Antibody variants against a DUF6894 protein

An arginine sits on a strand of the target, between a greasy valine and an acidic glutamate, with helices nearby. What should an antibody offer such a mixed surface? The target is a DUF6894 domain-containing protein from Sphingomonadales.

Target sequence: MPHFHFHVSNGTGETRDEEGVDLPDLDAAHARALSGIRSILREELGRGVLDFGGMIRITDPQGRLVREVPFDSAVEVRRSGRPR

Starting antibody Fv: VH: QVQLVQSGAEVKKPGASVKVSCKASGYTSRNYEINWMRQAPGQGLEWMGWIKLKDGDTTYADKFQGRVTFTLDTSISTAYMELSRLRSDDTAVYYCARSYYDDRILDYWGQGTLVTVSS VL: DVVMTQSPLSLPVTLGQPASISCRSSQSLLNKNGQTYLHWYLQKPGQSPQLLIYLVSFRASGVPDRFSGSGSGTDFTLKISRVEAEDVGVYYCMQSIQTPFTFGQGTKLEIK

Predicted structure:
């Protein structure tokens, strides 16, 4: 099973995933990245902040970039409910 | 499971237009594009362009500029390709496929739509 | 436009033997982010193309490890270590470094 690393970055730094995880394919890795982003955003929302400036970089064990997943790709922000 | 399902085969006369649909099911976020390719009988693949799901921005290959239009109906997760002023050499199987903005891999393809242009 | 040139265009192979397909681009496919935007597709008879190899050397889901991709810059190779009957079809390389995206002419692999 392929091994992927999920490094979180934003404008101020990077949190590296040194252990990684075995997943069957890129689709599974992408889904895990989205779940991770949503977890991060949920914690930030608990502090009254939503910062979409980050991303997760999915790499192989040698650090070769496989896919970048922006935080804003993990959610849809809707502003319905027009005031009147 | 991502699937792209295209509309059925079409027979058209020269000078007409054709509109092919491509419905995505499964996960496809706004950071994807829907690409359109065609393949004439016995020939290779030709990229026609893409439409970005984020904002509907389009890029058309020069060969098709002015004859092709890509549109989206996000409410039903469907992309459309309309090709006008059809000629007999537009006879081909038309494919949609999605790509991710960063790596531009055409990872899932529709089943293809045969468009036959004959008098 | 980036021109993609495949060789050979016709590839008859004996079952169980290796096969190799070359793809050359008219300009580098290496992006500044370190990715090389070269992909391989297989179109089996009567089917849509399917992703085989992405970013030069990563195998798509369900692709056996007898398929491997290599190369850099402008020269790329797809190898099949032992050809099986299910491998027949047309193989295309494709670049996605810039629009328009372009495909090689295709290599038709068939069992002789």
């Amino acid at each position: 099973m392929p091994h992927f690393h999920f490094h979180v970055s934003n404008g101020t730094g990077e949190t590296r995933d040194e252990e990684g995880v075995d997943l069957p394919d890129l689709d599974a890795a992408h889904a895990r990245a989205l779940s991770g982003i949503r977890s991060i955003l949920r914690e930030e929302l608990g502090r009254g902040v939503l910062d979409f400036g980050g991303m997760i970089r999915i790499t192989d064990p040698q650090g070769r970039l496989v896919r970048e997943v922006p935080f804003d790709s993990a959610v849809e922000v809707r502003r319905s409910g027009r005031p009147r | 499971q991502v699937q792209l399902v295209q509309s059925g085969a079409e027979v058209k006369k020269p000078g007409a237009s054709v509109k092919v649909s491509c419905k995505a099911s499964g996960y496809t976020s706004r950071n994807y594009e829907i690409n359109w390719m065609r393949q004439a009988p016995g020939q290779g693949l030709e990229w026609m362009g893409w439409i970005k799901l984020k904002d509907g921005d389009t890029t058309y290959a020069d060969k098709f500029q002015g004859r092709v239009t890509f549109t989206l109906d996000t409410s039903i997760s469907t992309a459309y390709m309309e090709l006008s002023r059809l000629r007999s050499d537009d006879t081909a199987v038309y494919y949609c496929a999605r790509s991710y903005y960063d790596d531009r891999i055409l990872d899932y393809w529709g089943q293809g739509t045969l468009v036959t242009v004959s008098s | 436009d980036v021109v993609m040139t495949q060789s050979p265009l016709s590839l008859p192979v004996t079952l169980g033997q290796p096969a190799s397909i070359s793809c050359r681009s008219s300009q580098s496919l290496l992006n500044k982010n370190g990715q090389t935007y070269l992909h391989w597709y297989l179109q089996k008879p009567g089917q849509s193309p399917q992703l085989l190899i992405y970013l030069v050397s990563f195998r798509a889901s369900g692709v056996p490890d007898r398929f491997s991709g290599s190369g850099s810059g402008t020269d790329f190779t797809l190898k099949i270590s032992r050809v099986e009957a299910e491998d027949v079809g047309v193989y295309y390389c494709m670049q996605s470094i810039q629009t328009p995206f372009t495909f090689g002419q295709g290599t038709k692999l068939e069992i002789k």

All structures and outcomes here are computed, so they are plausible predictions that no measurement has checked. Numbering runs sequentially along each chain. Antibody residues are marked heavy or light, and unmarked residues, such as that arginine, R67, belong to the target.

1. Heavy Y100 lies against H30 and R67 and hydrogen-bonds to the E68 backbone, light N33 grazes L65, and light Y54 rests on L26. What comes of heavy Y100Q with light N33S/Y54I? Prediction: The variant greatly underperforms the start in silico, and no reliable binding pose emerges. Losing two aromatic rings may be the cause, but the mutations cannot be judged separately here.

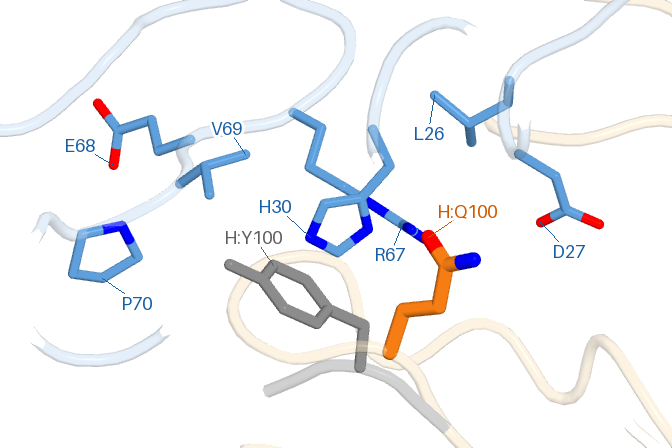
Heavy Y100Q near H30, R67 and E68, with the old side chain gray, the new one orange and target residues blue. Each close-up shows one of several predicted models, with close polar atoms joined by dashes; only those that persist from model to model count as bonds in the text.

2. Heavy Y101 touches P70, heavy D103 forms a salt bridge with R67, and light F58 covers D60, R64 and V66. How does heavy Y101V/D103M with light F58D fare? Prediction: Affinity is expected to fall sharply. The complex is too uncertain to read, though an aspartate beside D60 could plausibly be repelled.

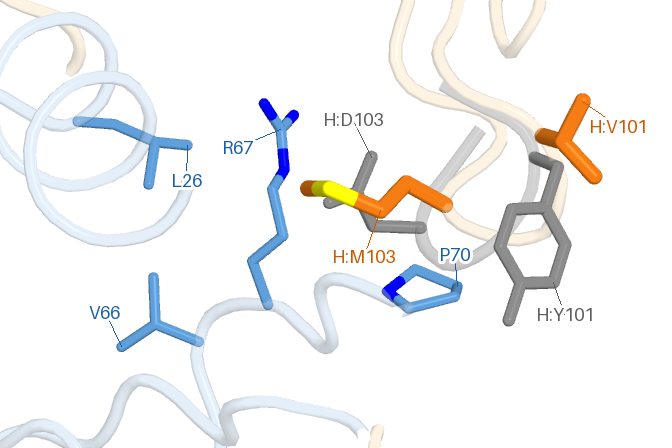
Heavy Y101V/D103M with target V66, R67 and P70.

3. Heavy Y27 leans on L34, and heavy N31 on S73. What if heavy Y27D/N31Y moves the tyrosine along this loop? Prediction: This outperforms the start in silico and becomes the best design so far. Heavy D27 makes no lasting contact, and light L55 loses its backbone hydrogen bond to R64, but heavy Y31 spreads over P70, D72 and S73 and hydrogen-bonds to D72. That wider reach probably outweighs the losses, although neither mutation is tested alone.

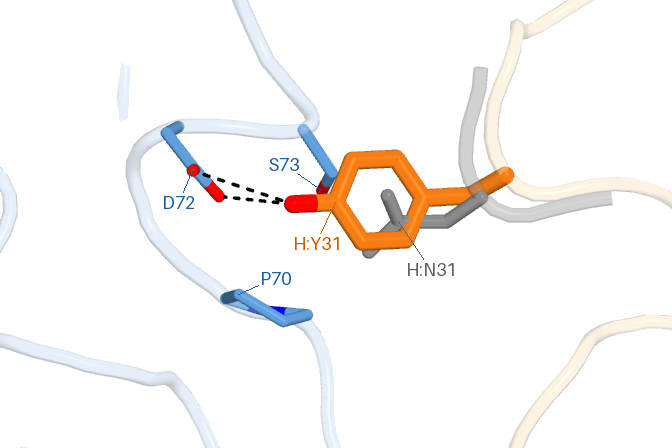
Heavy N31Y beside target P70, D72 and S73.

4. In this new background, heavy Y100 still lies against H30 and R67. What does heavy Y100Q do by itself? Prediction: It is expected to reduce affinity greatly. The glutamine only brushes L26 and V66, the antibody shifts, and light F58 comes away from D60, R64 and V66. The tyrosine seems to hold both chains in position.

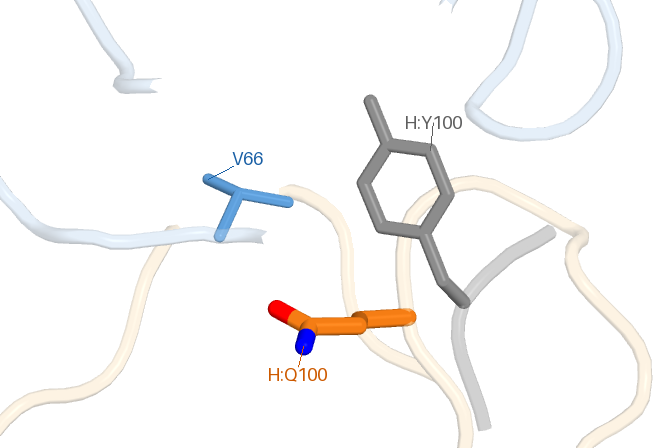
Heavy Y100Q with target V66.

5. Heavy D103 pairs with R67, while light F58 sits over D60, R64 and V66. Suppose both become tyrosine, through heavy D103Y and light F58Y? Prediction: The pair falls far short of the best design so far in silico. With no dependable pose, contacts cannot say which mutation is responsible.

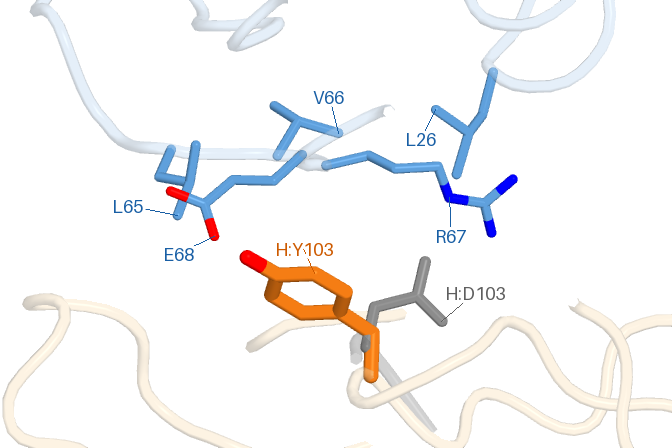
Heavy D103Y near target L65, V66 and R67.

6. Heavy D27 has no steady partner, light F58 covers the same patch, and light S61 touches and hydrogen-bonds to D25. What follows from heavy D27Y with light F58Y/S61R? Prediction: A large gain in affinity is expected, and all three mutations carry forward. The restored heavy Y27 meets L34 and hydrogen-bonds to the S73 backbone. Light Y58 hydrogen-bonds to D60, light R61 forms a salt bridge with target D27, and heavy Y101 and D102 gain hydrogen bonds at E68. A hydroxyl and a positive charge should both suit these acidic partners, but the credit belongs to the set.

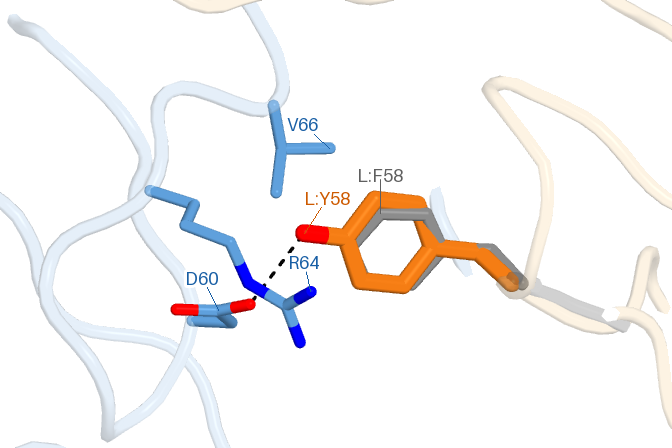
Light F58Y with target D60, R64 and V66.

7. Heavy Y101 hydrogen-bonds to E68 and touches P70, heavy Y108 hydrogen-bonds to target D27, and light Y54 rests on L26. Where does heavy Y101F/Y108K with light Y54I lead? Prediction: In silico it underperforms by a wide margin. The antibody cannot be placed reliably. Phenylalanine lacks the hydroxyl and the other replacements lack the ring too, so both bonding and packing may suffer.

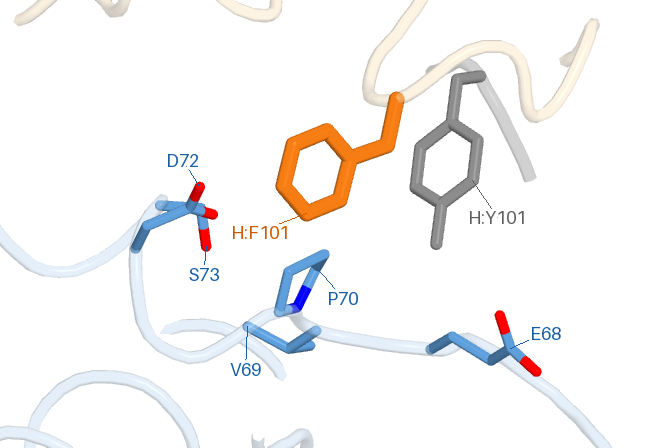
Heavy Y101F near target E68 and P70.

8. Heavy Y108 and light Y54 face the helical neighbours D27 and L26, respectively. What about polar replacements, heavy Y108N with light Y54R? Prediction: These are expected to reduce affinity severely, and no trustworthy pose results. Asparagine may be too short to reach target D27, and arginine is probably a poor partner for leucine.

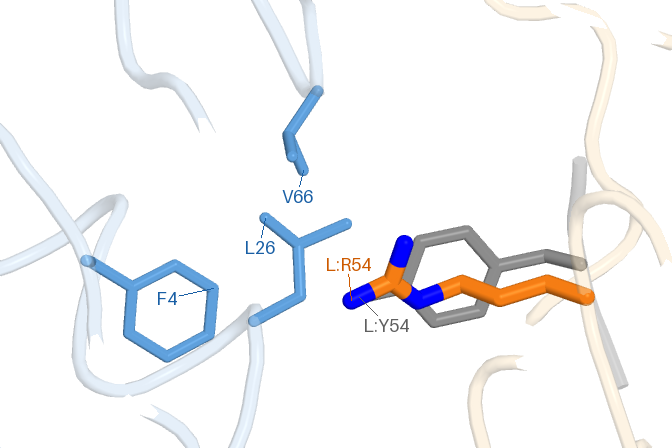
Light Y54R with target F4, L26 and V66.

9. Heavy D103 bridges to R67, and light Y58 hydrogen-bonds to D60 while touching V66. How do heavy D103P and light Y58T compare? Prediction: The variant underperforms badly in silico. Its placement is uncertain, but proline might distort the heavy loop, and threonine has little of tyrosine's reach.

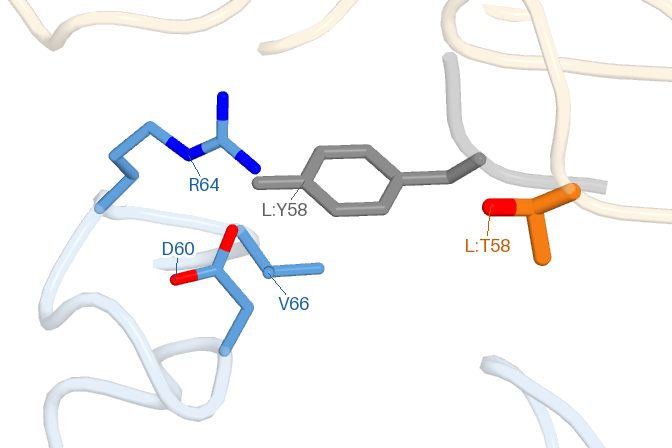
Light Y58T beside target D60, R64 and V66.

10. Heavy D103 and light R61 form salt bridges with target R67 and D27. What happens when heavy D103E and light R61K keep the charges but change the shapes? Prediction: Expected affinity drops steeply. Heavy E103 still pairs with R67, but light K61 only touches D25, and heavy Y101 and D102 lose their hydrogen bonds at E68. Geometry appears to matter as well as charge.

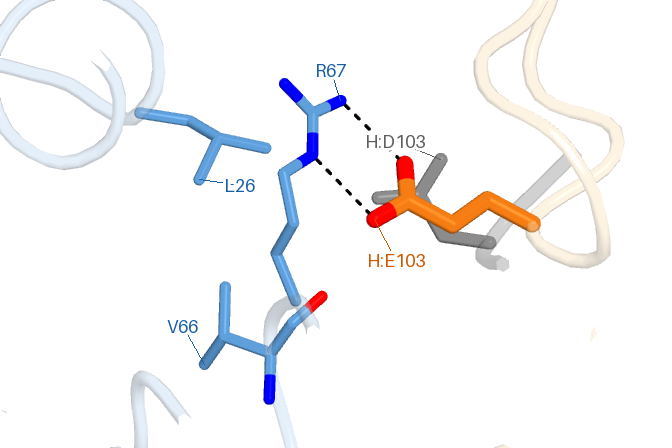
Heavy D103E with target L26, V66 and R67.

11. Heavy Y27 contacts L34 and S73, heavy Y100 contacts H30, R67 and E68, and light Y58 contacts D60 and V66. What is the effect of heavy Y27K/Y100W with light Y58I? Prediction: The best design so far easily outperforms it in silico. No convincing complex forms, perhaps because three hydrogen-bonding tyrosines go at once.

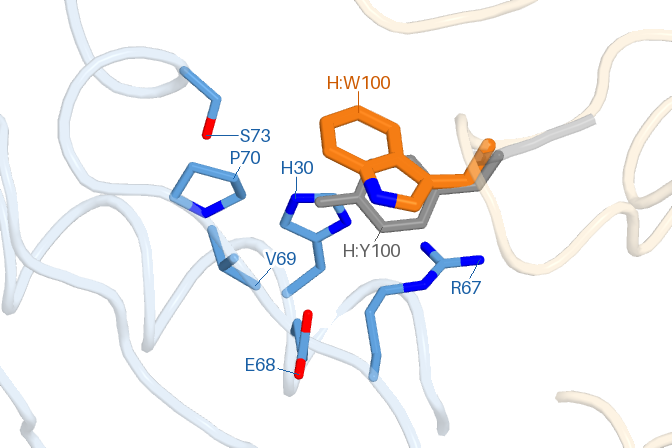
Heavy Y100W near target H30, R67 and E68.

12. Heavy Y101 offers a hydrogen bond to E68 and a surface to P70. How does the purely hydrophobic heavy Y101L do? Prediction: This single mutation is expected to reduce affinity substantially. Leucine finds no steady contact, heavy D102 lets go of E68, and light L55 leaves V66, although heavy Y32 gains a hydrogen bond to H30. The tyrosine likely helps seat its loop along the strand.

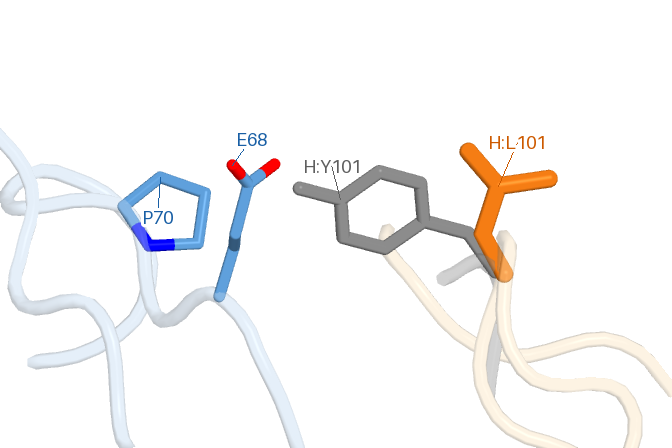
Heavy Y101L with target E68 and P70.

13. Heavy Y100 engages H30, R67 and E68, heavy D103 pairs with R67, and light Y58 meets D60 and V66. What of heavy Y100N/D103V with light Y58H? Prediction: It underperforms heavily in silico, without a well-defined pose. An amide at heavy 100 recalls variant 4, though the other mutations may contribute.

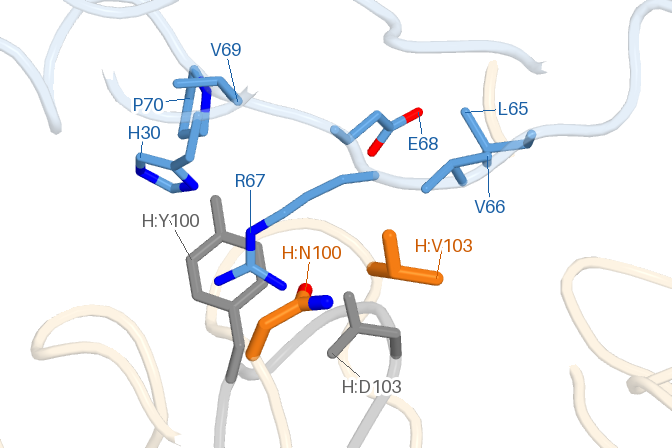
Heavy Y100N/D103V near target H30, V66, R67 and E68.

14. Heavy D103 still holds its salt bridge to R67. What if heavy D103F alone trades that charge for a ring? Prediction: The mutation is expected to enhance affinity, giving a new best design so far. Heavy F103 settles on L65 and V66, while heavy D102 takes over the salt bridge and no longer holds its charge close to that of E68. Light Q35 gives up its packing on L65 and its bond to the V66 backbone. The gain probably comes from covering hydrophobic surface while R67 stays paired. Earlier replacements here, including the similar tyrosine, all came with other mutations, so they never showed that aspartate was needed.

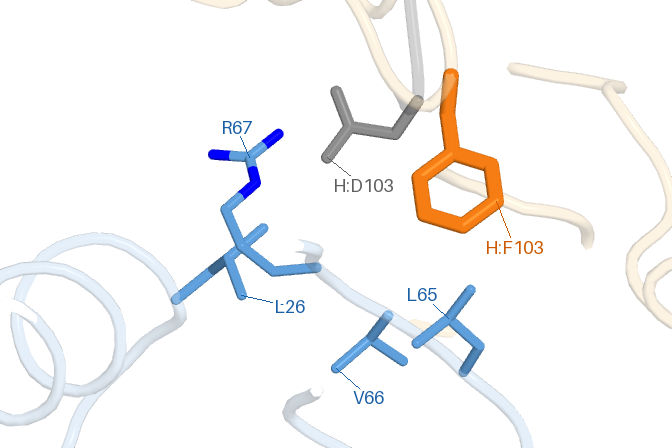
Heavy D103F beside target L65, V66 and R67.

15. Heavy L53 has no stable target contact, heavy D102 now holds R67 and the E68 backbone, and light R61 pairs with target D27. What do heavy L53R/D102T and light R61S bring? Prediction: Much weaker binding is expected. Heavy R53 finds no partner, heavy T102 keeps the backbone bond, and light S61 hydrogen-bonds to D25. Both salt bridges are gone, which likely outweighs new contacts between heavy R30 and target D72.

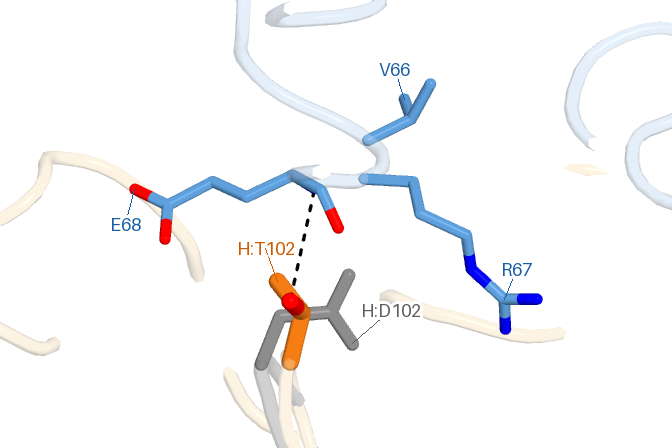
Heavy D102T with target V66, R67 and E68.

16. Light N33 makes no consistent contact with the target. What does a large ring do there, in light N33W? Prediction: The variant strongly underperforms in silico. Tryptophan reaches M55 and hydrogen-bonds to the G53 backbone, but the antibody shifts. Heavy D102 loses its packing against R67, and light Q35 its bond to the L65 backbone. The new contacts seem to come at the expense of the overall fit.

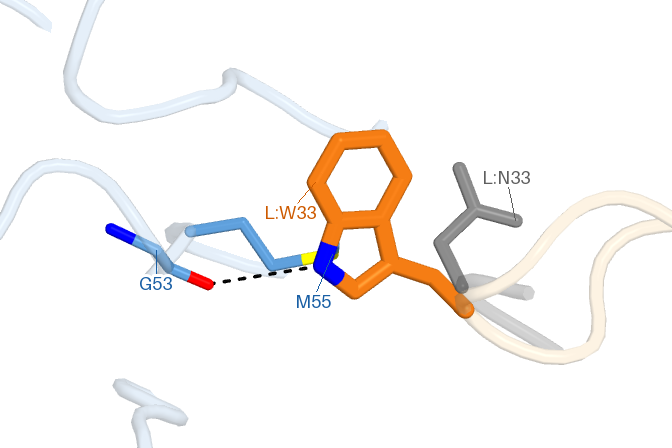
Light N33W near target G53 and M55.

The best design overall is variant 14, which far outperforms the start in silico and has a confidently modelled interface. It carries heavy N31Y/D103F and light F58Y/S61R, with heavy Y27 back as it began.

Final sequence: VH: QVQLVQSGAEVKKPGASVKVSCKASGYTSRYYEINWMRQAPGQGLEWMGWIKLKDGDTTYADKFQGRVTFTLDTSISTAYMELSRLRSDDTAVYYCARSYYDFRILDYWGQGTLVTVSS VL: DVVMTQSPLSLPVTLGQPASISCRSSQSLLNKNGQTYLHWYLQKPGQSPQLLIYLVSYRARGVPDRFSGSGSGTDFTLKISRVEAEDVGVYYCMQSIQTPFTFGQGTKLEIK

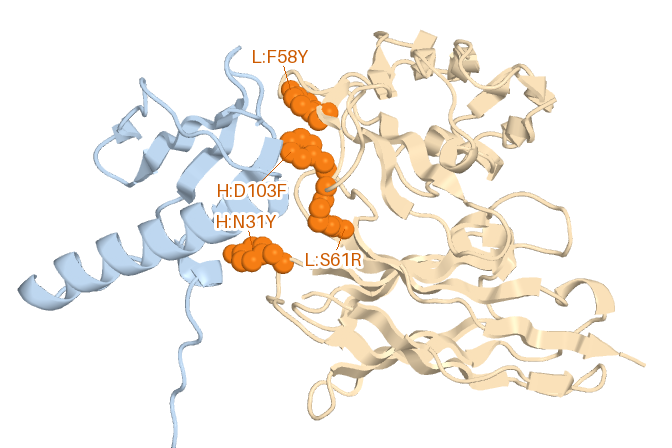
The whole final complex, with the target pale blue, the antibody pale orange and side chains that differ from the start as orange spheres.

What, then, does this target want? The predictions favor a heavy-chain loop that follows the stretch from L65 to P70: tyrosine at heavy 100 against H30 and R67, tyrosine at heavy 101 for E68 and P70, and phenylalanine at heavy 103 over L65 and V66. Single mutations support each of these choices.

The remaining preferences rest on modelled contacts and combined mutations, so they are less certain. Aspartate at heavy 102 balances R67, and arginine at light 61 reaches target D27. Tyrosines fill out the site, with heavy 27 on L34, heavy 31 on D72, heavy 108 on target D27, light 54 on L26 and light 58 on D60.

The predictions argue against trading the central tyrosines for smaller side chains, leaving R67 and target D27 without opposite charges, assuming that residues of like charge are interchangeable, and adding bulk at light 33 that moves the antibody from its seat.